Side-chain recognition between a minibinder and a bacterial dehydrogenase

A protein surface that mixes aromatic rings with charged groups poses a double problem: a partner must cover the nonpolar atoms without stripping water from charges that it cannot pair. The target here, a dehydrogenase from Gammaproteobacteria, presents such a site across helices, strands and loops. The starting design is a helical minibinder of 87 residues.

Target sequence, possibly a single domain of the enzyme: MYTTLLHKPRHSGRFASLMDLYEQNYMLMRLLAPELKSMGHGSFLSQVPGAMVLELGELEHSRYTSTFRLTYRFPDNSLRGRSEREPDLAIRLYHDARTCEVMSGLMPEGRIEIRRRRDLEEGRRLNRFLQKWLSYCLRQGHQFGEHSASIEVPADYCEQY

Starting binder sequence: MSYEEIKKKLKKVLKGADPKIAKAMLRILEILDEKGLLEEMEKVVKKLEKFVNSIDPDDPEEKKEENKKELNAKINIYLMPLELYIE

In silico complex, binder last:
Amino acid sequence: MYTTLLHKPRHSGRFASLMDLYEQNYMLMRLLAPELKSMGHGSFLSQVPGAMVLELGELEHSRYTSTFRLTYRFPDNSLRGRSEREPDLAIRLYHDARTCEVMSGLMPEGRIEIRRRRDLEEGRRLNRFLQKWLSYCLRQGHQFGEHSASIEVPADYCEQY
Amino acid sequence: MSYEEIKKKLKKVLKGADPKIAKAMLRILEILDEKGLLEEMEKVVKKLEKFVNSIDPDDPEEKKEENKKELNAKINIYLMPLELYIE
Repeated sequence: MYTTLLHKPRHSGRFASLMDLYEQNYMLMRLLAPELKSMGHGSFLSQVPGAMVLELGELEHSRYTSTFRLTYRFPDNSLRGRSEREPDLAIRLYHDARTCEVMSGLMPEGRIEIRRRRDLEEGRRLNRFLQKWLSYCLRQGHQFGEHSASIEVPADYCEQY
Repeated sequence: MSYEEIKKKLKKVLKGADPKIAKAMLRILEILDEKGLLEEMEKVVKKLEKFVNSIDPDDPEEKKEENKKELNAKINIYLMPLELYIE
């Protein structure tokens, strides 16, 4: 039997700060790609039956960070030709700080690109979208790793003309 | 478009969707209407309509199953940015 402290949490528990969001996205990325730093440079796929193919592309490691793109691959369709990469997020993961942030990207609601640091509200929106998207991918069973369905794939073989 | 037109079109594209996700999308439509943000749902409905209208009704059954999976993925992905207006 436990007597718990019966005070209410002081923080909101959702996104009390942008730093909390970055830390949550880091933890979600640790679940999605637990051996990220051991993966080579390049592009990788996660293929789960019944789910869209998830690409972790253009993976590069530096001393303190890893950068990559995360995108869904939708099949071609005859009306539009090859679909655009949607969502398509450029992500930087900071190993020592244990944070992960979206640097830029095209969100699925339309062609909205956050190109510069001047739009903090769009940056916050983009990172909140990443948190929802990572959670969804994890629920579908996506994972990148040496024993998983991920496959190193040459970059840019699916381009829209 | 009016609320009623958007709702009608949304219900049509949601016919192939997971009922739980369809219910969530319709609830969000009500909230966006209350907040004066119907144009955000209209954008989503137009994208979903383009996808649904691109489907060949004569596709074989295996392709129809793949189209259904793709539709559900698109609905889930488009729902996420809409939820941010409510948070």

All structures, and all gains, losses and ties, are computational estimates rather than measurements. In the starting model, the binder's fourth helix lies against target Met52, Phe74, Phe129, Trp133 and Tyr136, with target Glu86, Arg125, Arg128 and Lys132 supplying charges. Each mutant is made from, and compared with, the incumbent, the best design so far.

1. The mutant E70L/L84Q ranks level with the starting design, which remains the incumbent. Binder Leu70 lies against target Met52 and Phe74, as the glutamate does, and also reaches Pro75. Binder Gln84 gives up the leucine's contact with target Lys132 but hydrogen-bonds to the backbone of Arg125. Either both sites tolerate a change in polarity, or the effects cancel.

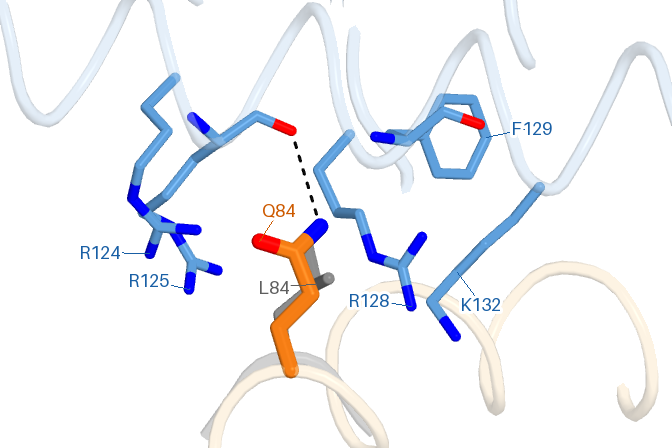
The L84Q site, with the old side chain in gray, the new one in orange and target residues, including Arg125, Arg128 and Lys132, in blue. Each close-up shows one of several predicted models, with close polar atoms joined by dashes; the text goes by what most predictions agree on, which may be fewer bonds.

2. With Y78F and E83D, the design ranks far lower. Binder Phe78 still rests on target Glu86 and Pro108, but lacks the hydroxyl through which tyrosine hydrogen-bonds to Glu86. Binder Asp83 preserves the salt bridge to target Lys132. A partly covered carboxylate deprived of its donor is the likelier cause, although the shorter acid at position 83 may share the cost.

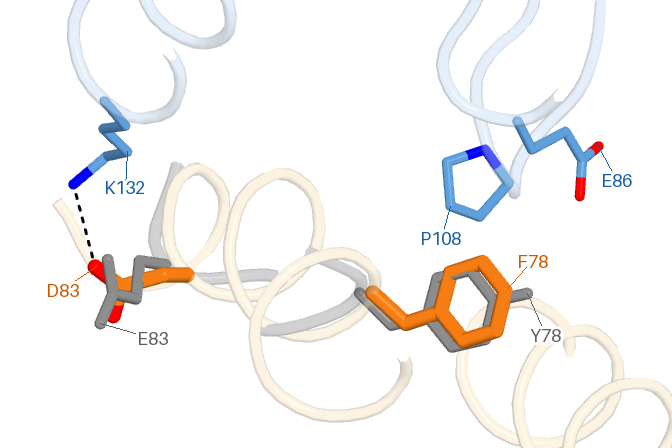
Y78F and E83D beside target Glu86, Pro108 and Lys132.

3. Pairing K47H with N72M lowers the rank. Lys47, on the binder's third helix, forms a salt bridge with target Glu86 and a hydrogen bond to the backbone of Pro108. Histidine, shorter and mostly neutral, only grazes that proline, and binder Ile77 also loses touch with target Trp133. Binder position 72 makes no lasting contact in either form, which points to the lysine as the important loss.

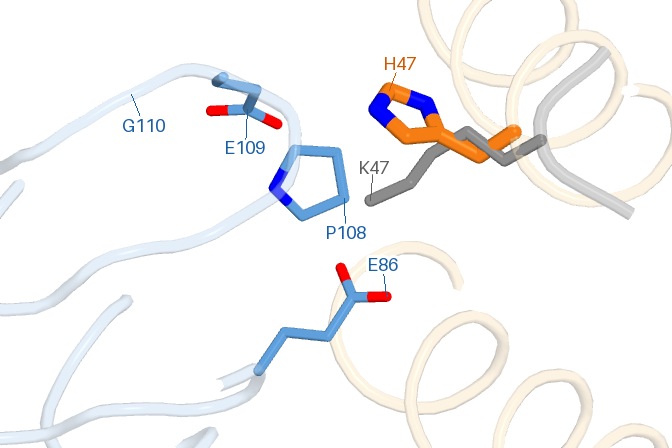
K47H with target Glu86, Pro108, Glu109 and Gly110.

4. The substitutions L84E and E87F give a mutant that ranks lower. The binder's terminal Glu87 pairs with target Arg128 and Lys132, whereas phenylalanine merely brushes target His7. The binder's new Glu84 takes over both salt bridges in place of the leucine's packing, and the binder shifts, its Met80 gaining a backbone hydrogen bond to target Lys132. Relocating the charge apparently fails to replace the original arrangement.

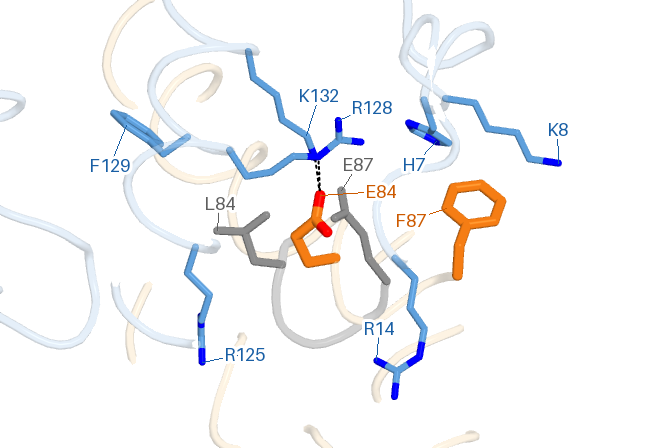
L84E and E87F among target residues including His7, Arg125, Arg128 and Lys132.

5. F51N together with E70D ranks below the incumbent. Binder Asp70 keeps the glutamate's contacts with target Met52 and Phe74, and neither residue at binder position 51 engages the target consistently. The contacts leave the result unexplained; one possibility is that asparagine, a poor helix former, unsettles the third helix.

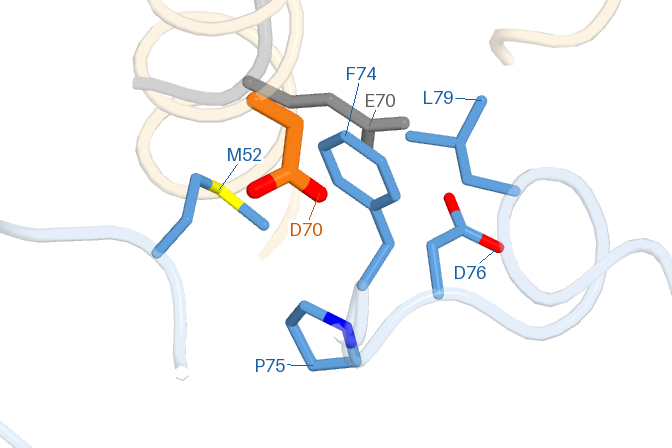
E70D near target Met52, Phe74 and Pro75.

6. The mutant E70Q/L84V ranks higher and becomes the incumbent, carrying both substitutions forward. Binder Gln70 sheds a charge and adds target Pro75 to its contacts with Met52 and Phe74. Binder Val84, though smaller than leucine, still meets target Arg125, Arg128 and Lys132. Elsewhere, binder Lys43, Val44 and Lys69 reach target Glu109, Pro108 and Ala51, respectively, while binder Lys47 loses its backbone hydrogen bond and Pro81 parts from target Met107 and Pro108. The gain may reflect this general resettling and cannot be assigned to either substitution.

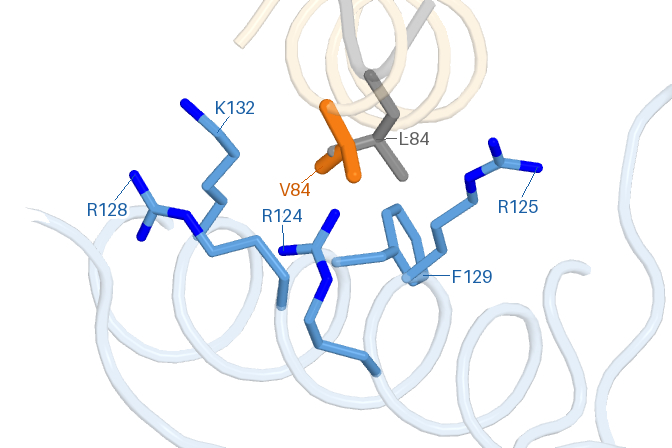
L84V beside target Arg125, Arg128, Phe129 and Lys132.

7. Introducing N76T and I77M leaves the rank about the same, and neither is kept. Binder Thr76 touches target Tyr136 without the asparagine's hydrogen bond. Binder Met77 occupies much the same aromatic patch as isoleucine, against target Tyr72, Phe74 and Phe129, but exchanges Trp133 for Pro87. The patch seems able to accept more than one hydrophobic shape.

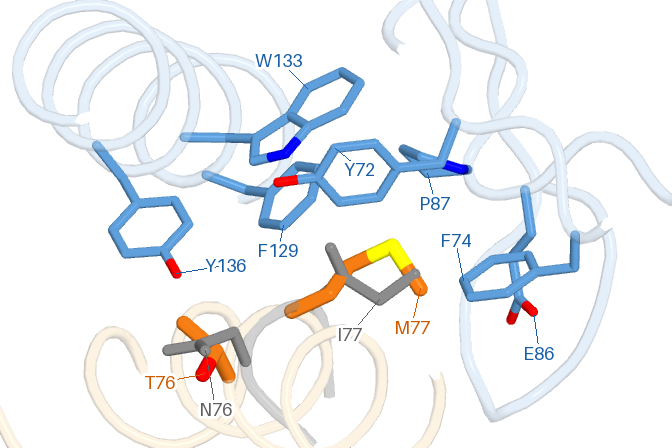
N76T and I77M among target residues including Tyr72, Phe74, Phe129, Trp133 and Tyr136.

8. With K74I and E87D, the mutant ranks lower. Binder Ile74 retains contact with target Phe74 but cannot reproduce the lysine's salt bridge to Glu86, and binder Lys47 loses its bridge to that acid too. Binder Asp87, a methylene shorter than glutamate, scarcely reaches target Arg128 and no longer pairs with it or Lys132. Ion pairs thus disappear in separate regions, and either loss could account for the decline.

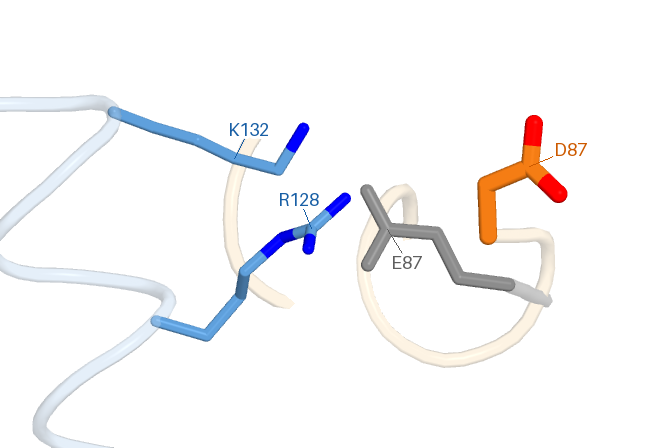
E87D with target Arg128 and Lys132.

9. The combination of E66Y and M80E ranks far below the incumbent. Binder Glu66 only skims target Pro75, whereas tyrosine lies against Met52, Pro75 and Tyr161 and hydrogen-bonds to Glu159. Binder Met80 fits among target Phe129, Lys132, Trp133 and Tyr136; glutamate loses the last two, and neighboring binder residues Asn76 and Val84 also lose interactions. The cost of placing a carboxylate in this aromatic cluster probably outweighs whatever the tyrosine adds.

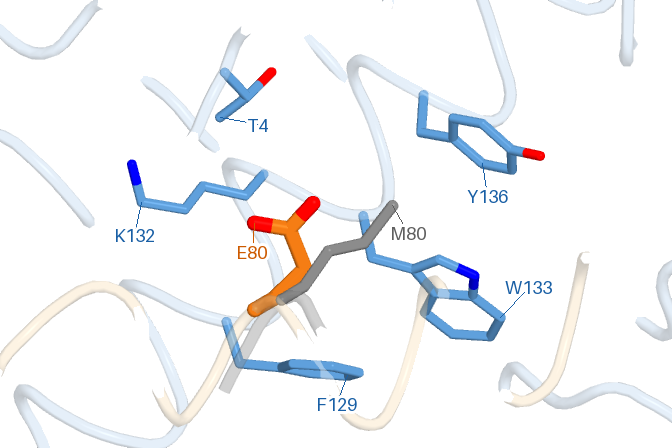
M80E facing target Phe129, Lys132, Trp133 and Tyr136.

10. K43N and E66A together rank lower. Binder Lys43 lies against target Glu109, and binder Glu66 has a marginal contact with target Pro75; neither replacement stays in touch with the target. Binder Val44 and Lys47 also leave target Pro108, although binder Ile77 picks it up. A looser hold by the third helix on this target loop is a plausible explanation.

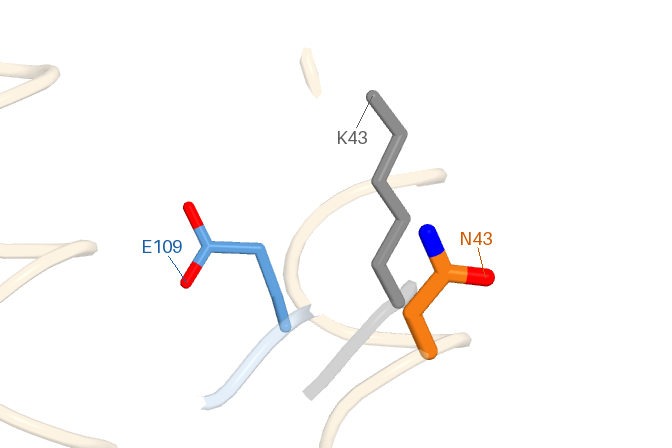
K43N next to target Glu109.

11. The mutant E65K/P81W ranks higher, and both substitutions pass into the new incumbent. Binder Pro81 touches only target Phe129, whereas tryptophan spans Met107, Pro108, Ile112, Arg125, Leu126 and Phe129. Binder Tyr85 also gains a hydrogen bond to target Glu109, and binder Val84 reaches target Phe129. The indole appears to fill a largely nonpolar recess, and removing proline may regularize the helix. Binder position 65 has no persistent target contact before or after, so tryptophan is the likelier contributor, though it is not tested alone.

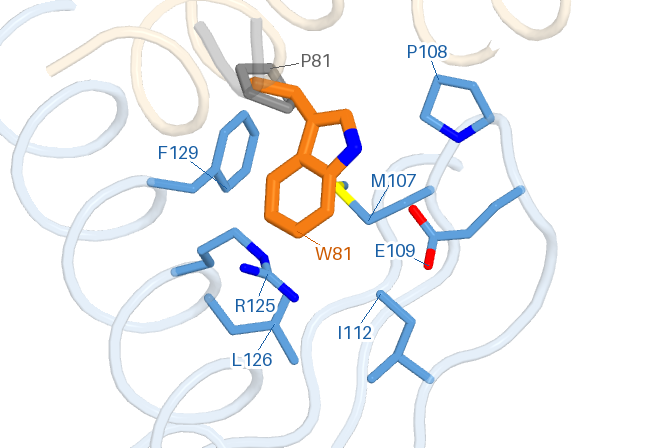
P81W among target residues including Met107, Pro108, Ile112, Arg125, Leu126 and Phe129.

12. With K47L and K74E, the rank falls far lower. Both binder lysines pair with target Glu86, and Lys47 also pairs with target Glu84. Binder Leu47 disengages, while binder Glu74 brings a negative charge close to target Glu86. That glutamate finds a salt bridge to target Arg80, but this is apparently poor compensation for the lost pairs and the added repulsion.

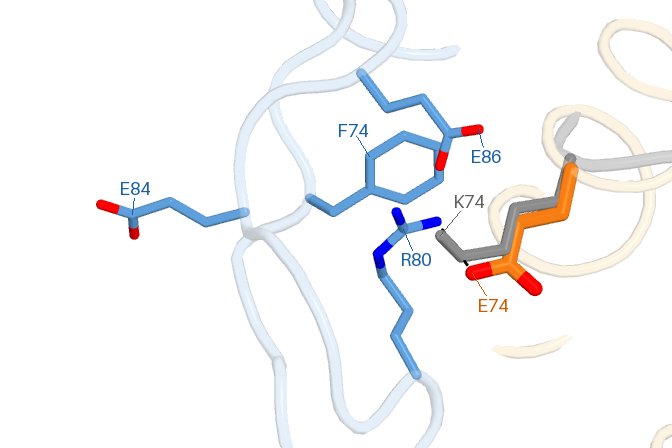
K74E with target Phe74, Arg80, Glu84 and Glu86.

13. The substitutions N76E and Y85F rank on a par with the incumbent, which stays. Binder Glu76 still lies against target Tyr136, and binder Phe85 against target Arg125, but their predecessors' hydrogen bonds to target Tyr136 and Glu109 are gone. These bonds seem to contribute little, perhaps because water readily replaces them.

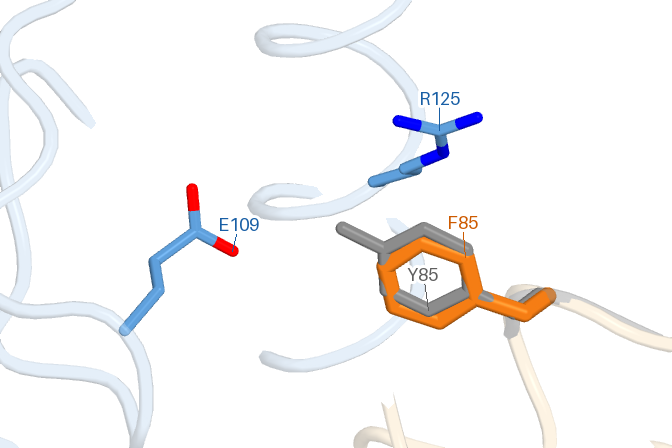
Y85F beside target Glu109 and Arg125.

14. Combining Q70D with Y85R makes no clear difference to the rank, so the incumbent stands. Binder Asp70 keeps target Phe74 but loses Met52 and Pro75. Binder Arg85 forfeits the hydrogen bond to target Glu109 and sits against the like-charged target Arg125. A new salt bridge from binder Glu40 to that arginine may offset the repulsion, although binder Glu87 loses its bridge to target Lys132.

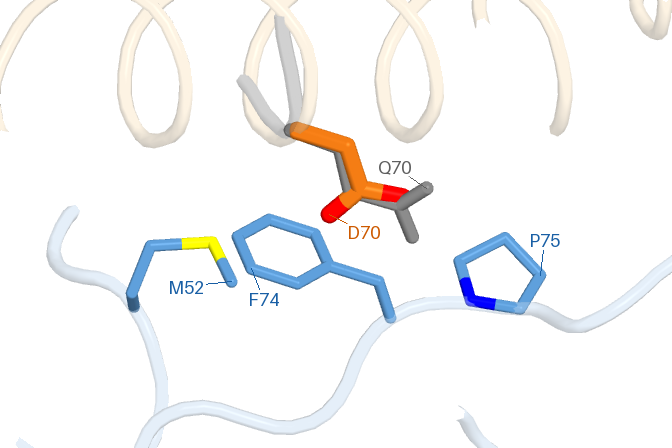
Q70D near target Met52, Phe74 and Pro75.

15. The mutant A73M/M80Y ranks about equal to the incumbent and is not carried forward. Binder Met73 adds target Tyr136 to the alanine's contacts with Met52, Tyr72 and Phe74. Binder Tyr80 keeps all the methionine's packing partners and hydrogen-bonds to target Arg139, while binder Ile77 trades target Glu86 and Trp133 for Phe74 and Pro87. The aromatic cluster appears to accommodate larger uncharged side chains without rewarding them.

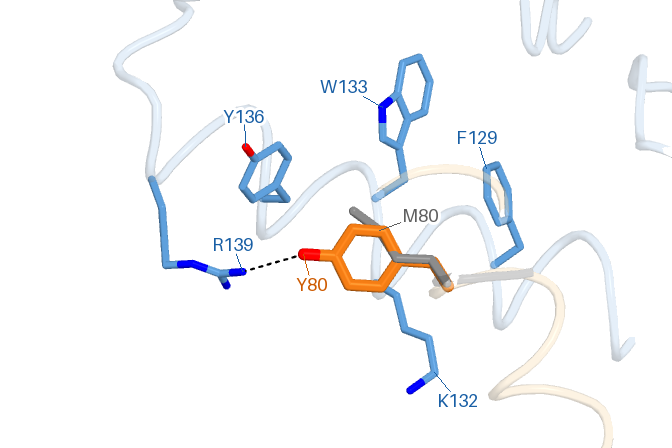
M80Y with target Phe129, Lys132, Trp133, Tyr136 and Arg139.

The best design overall is mutant 11, which carries E65K, E70Q, P81W and L84V. It ranks far higher than the starting design, and its interface is predicted with confidence.

Final binder sequence: MSYEEIKKKLKKVLKGADPKIAKAMLRILEILDEKGLLEEMEKVVKKLEKFVNSIDPDDPEEKKKENKKQLNAKINIYLMWLEVYIE

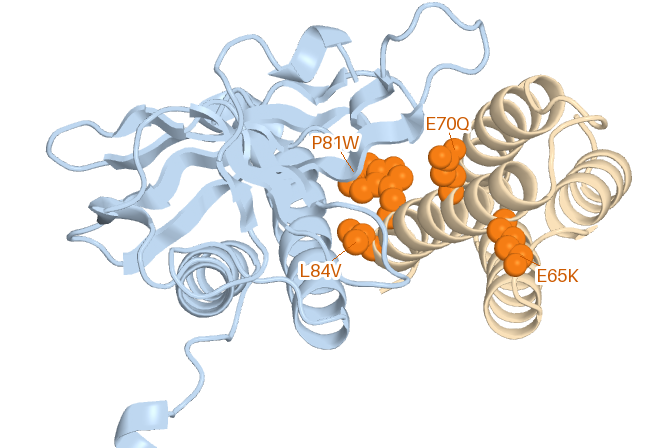
The whole final complex, with the target in pale blue, the binder in pale orange and the side chains that differ from the start as orange spheres.

The predictions favor a binder whose fourth helix presents a nonpolar face, formed here by Ala73, Ile77, Met80 and Trp81, to the target's aromatic residues. A large aromatic side chain at binder position 81 suits the recess between target Met107, Ile112, Leu126 and Phe129. Methionine at binder position 73 or 77 and tyrosine at 80 appear tolerated, whereas an acid at 80 is best avoided.

Around this core, the models favor complementary polar groups with enough reach. Binder Lys47, Lys74 and the Tyr78 hydroxyl converge on target Glu86, and every mutant that replaces one of them ranks lower. Binder Glu83 pairs with target Lys132, binder Glu87 with target Arg128 and Lys132, and binder Lys43 meets the target loop at Glu109. Shortening these side chains, or removing or reversing their charges, is disfavored. Binder Gln70 and Val84 are favored as a pair, though these positions, like 76 and 85, allow some variety. Because the substitutions all come in pairs, each single-position preference is an inference. On the whole, the predictions favor filling the nonpolar recess while preserving the polar network, and they do not reward outlying contacts gained at the expense of that network or the core.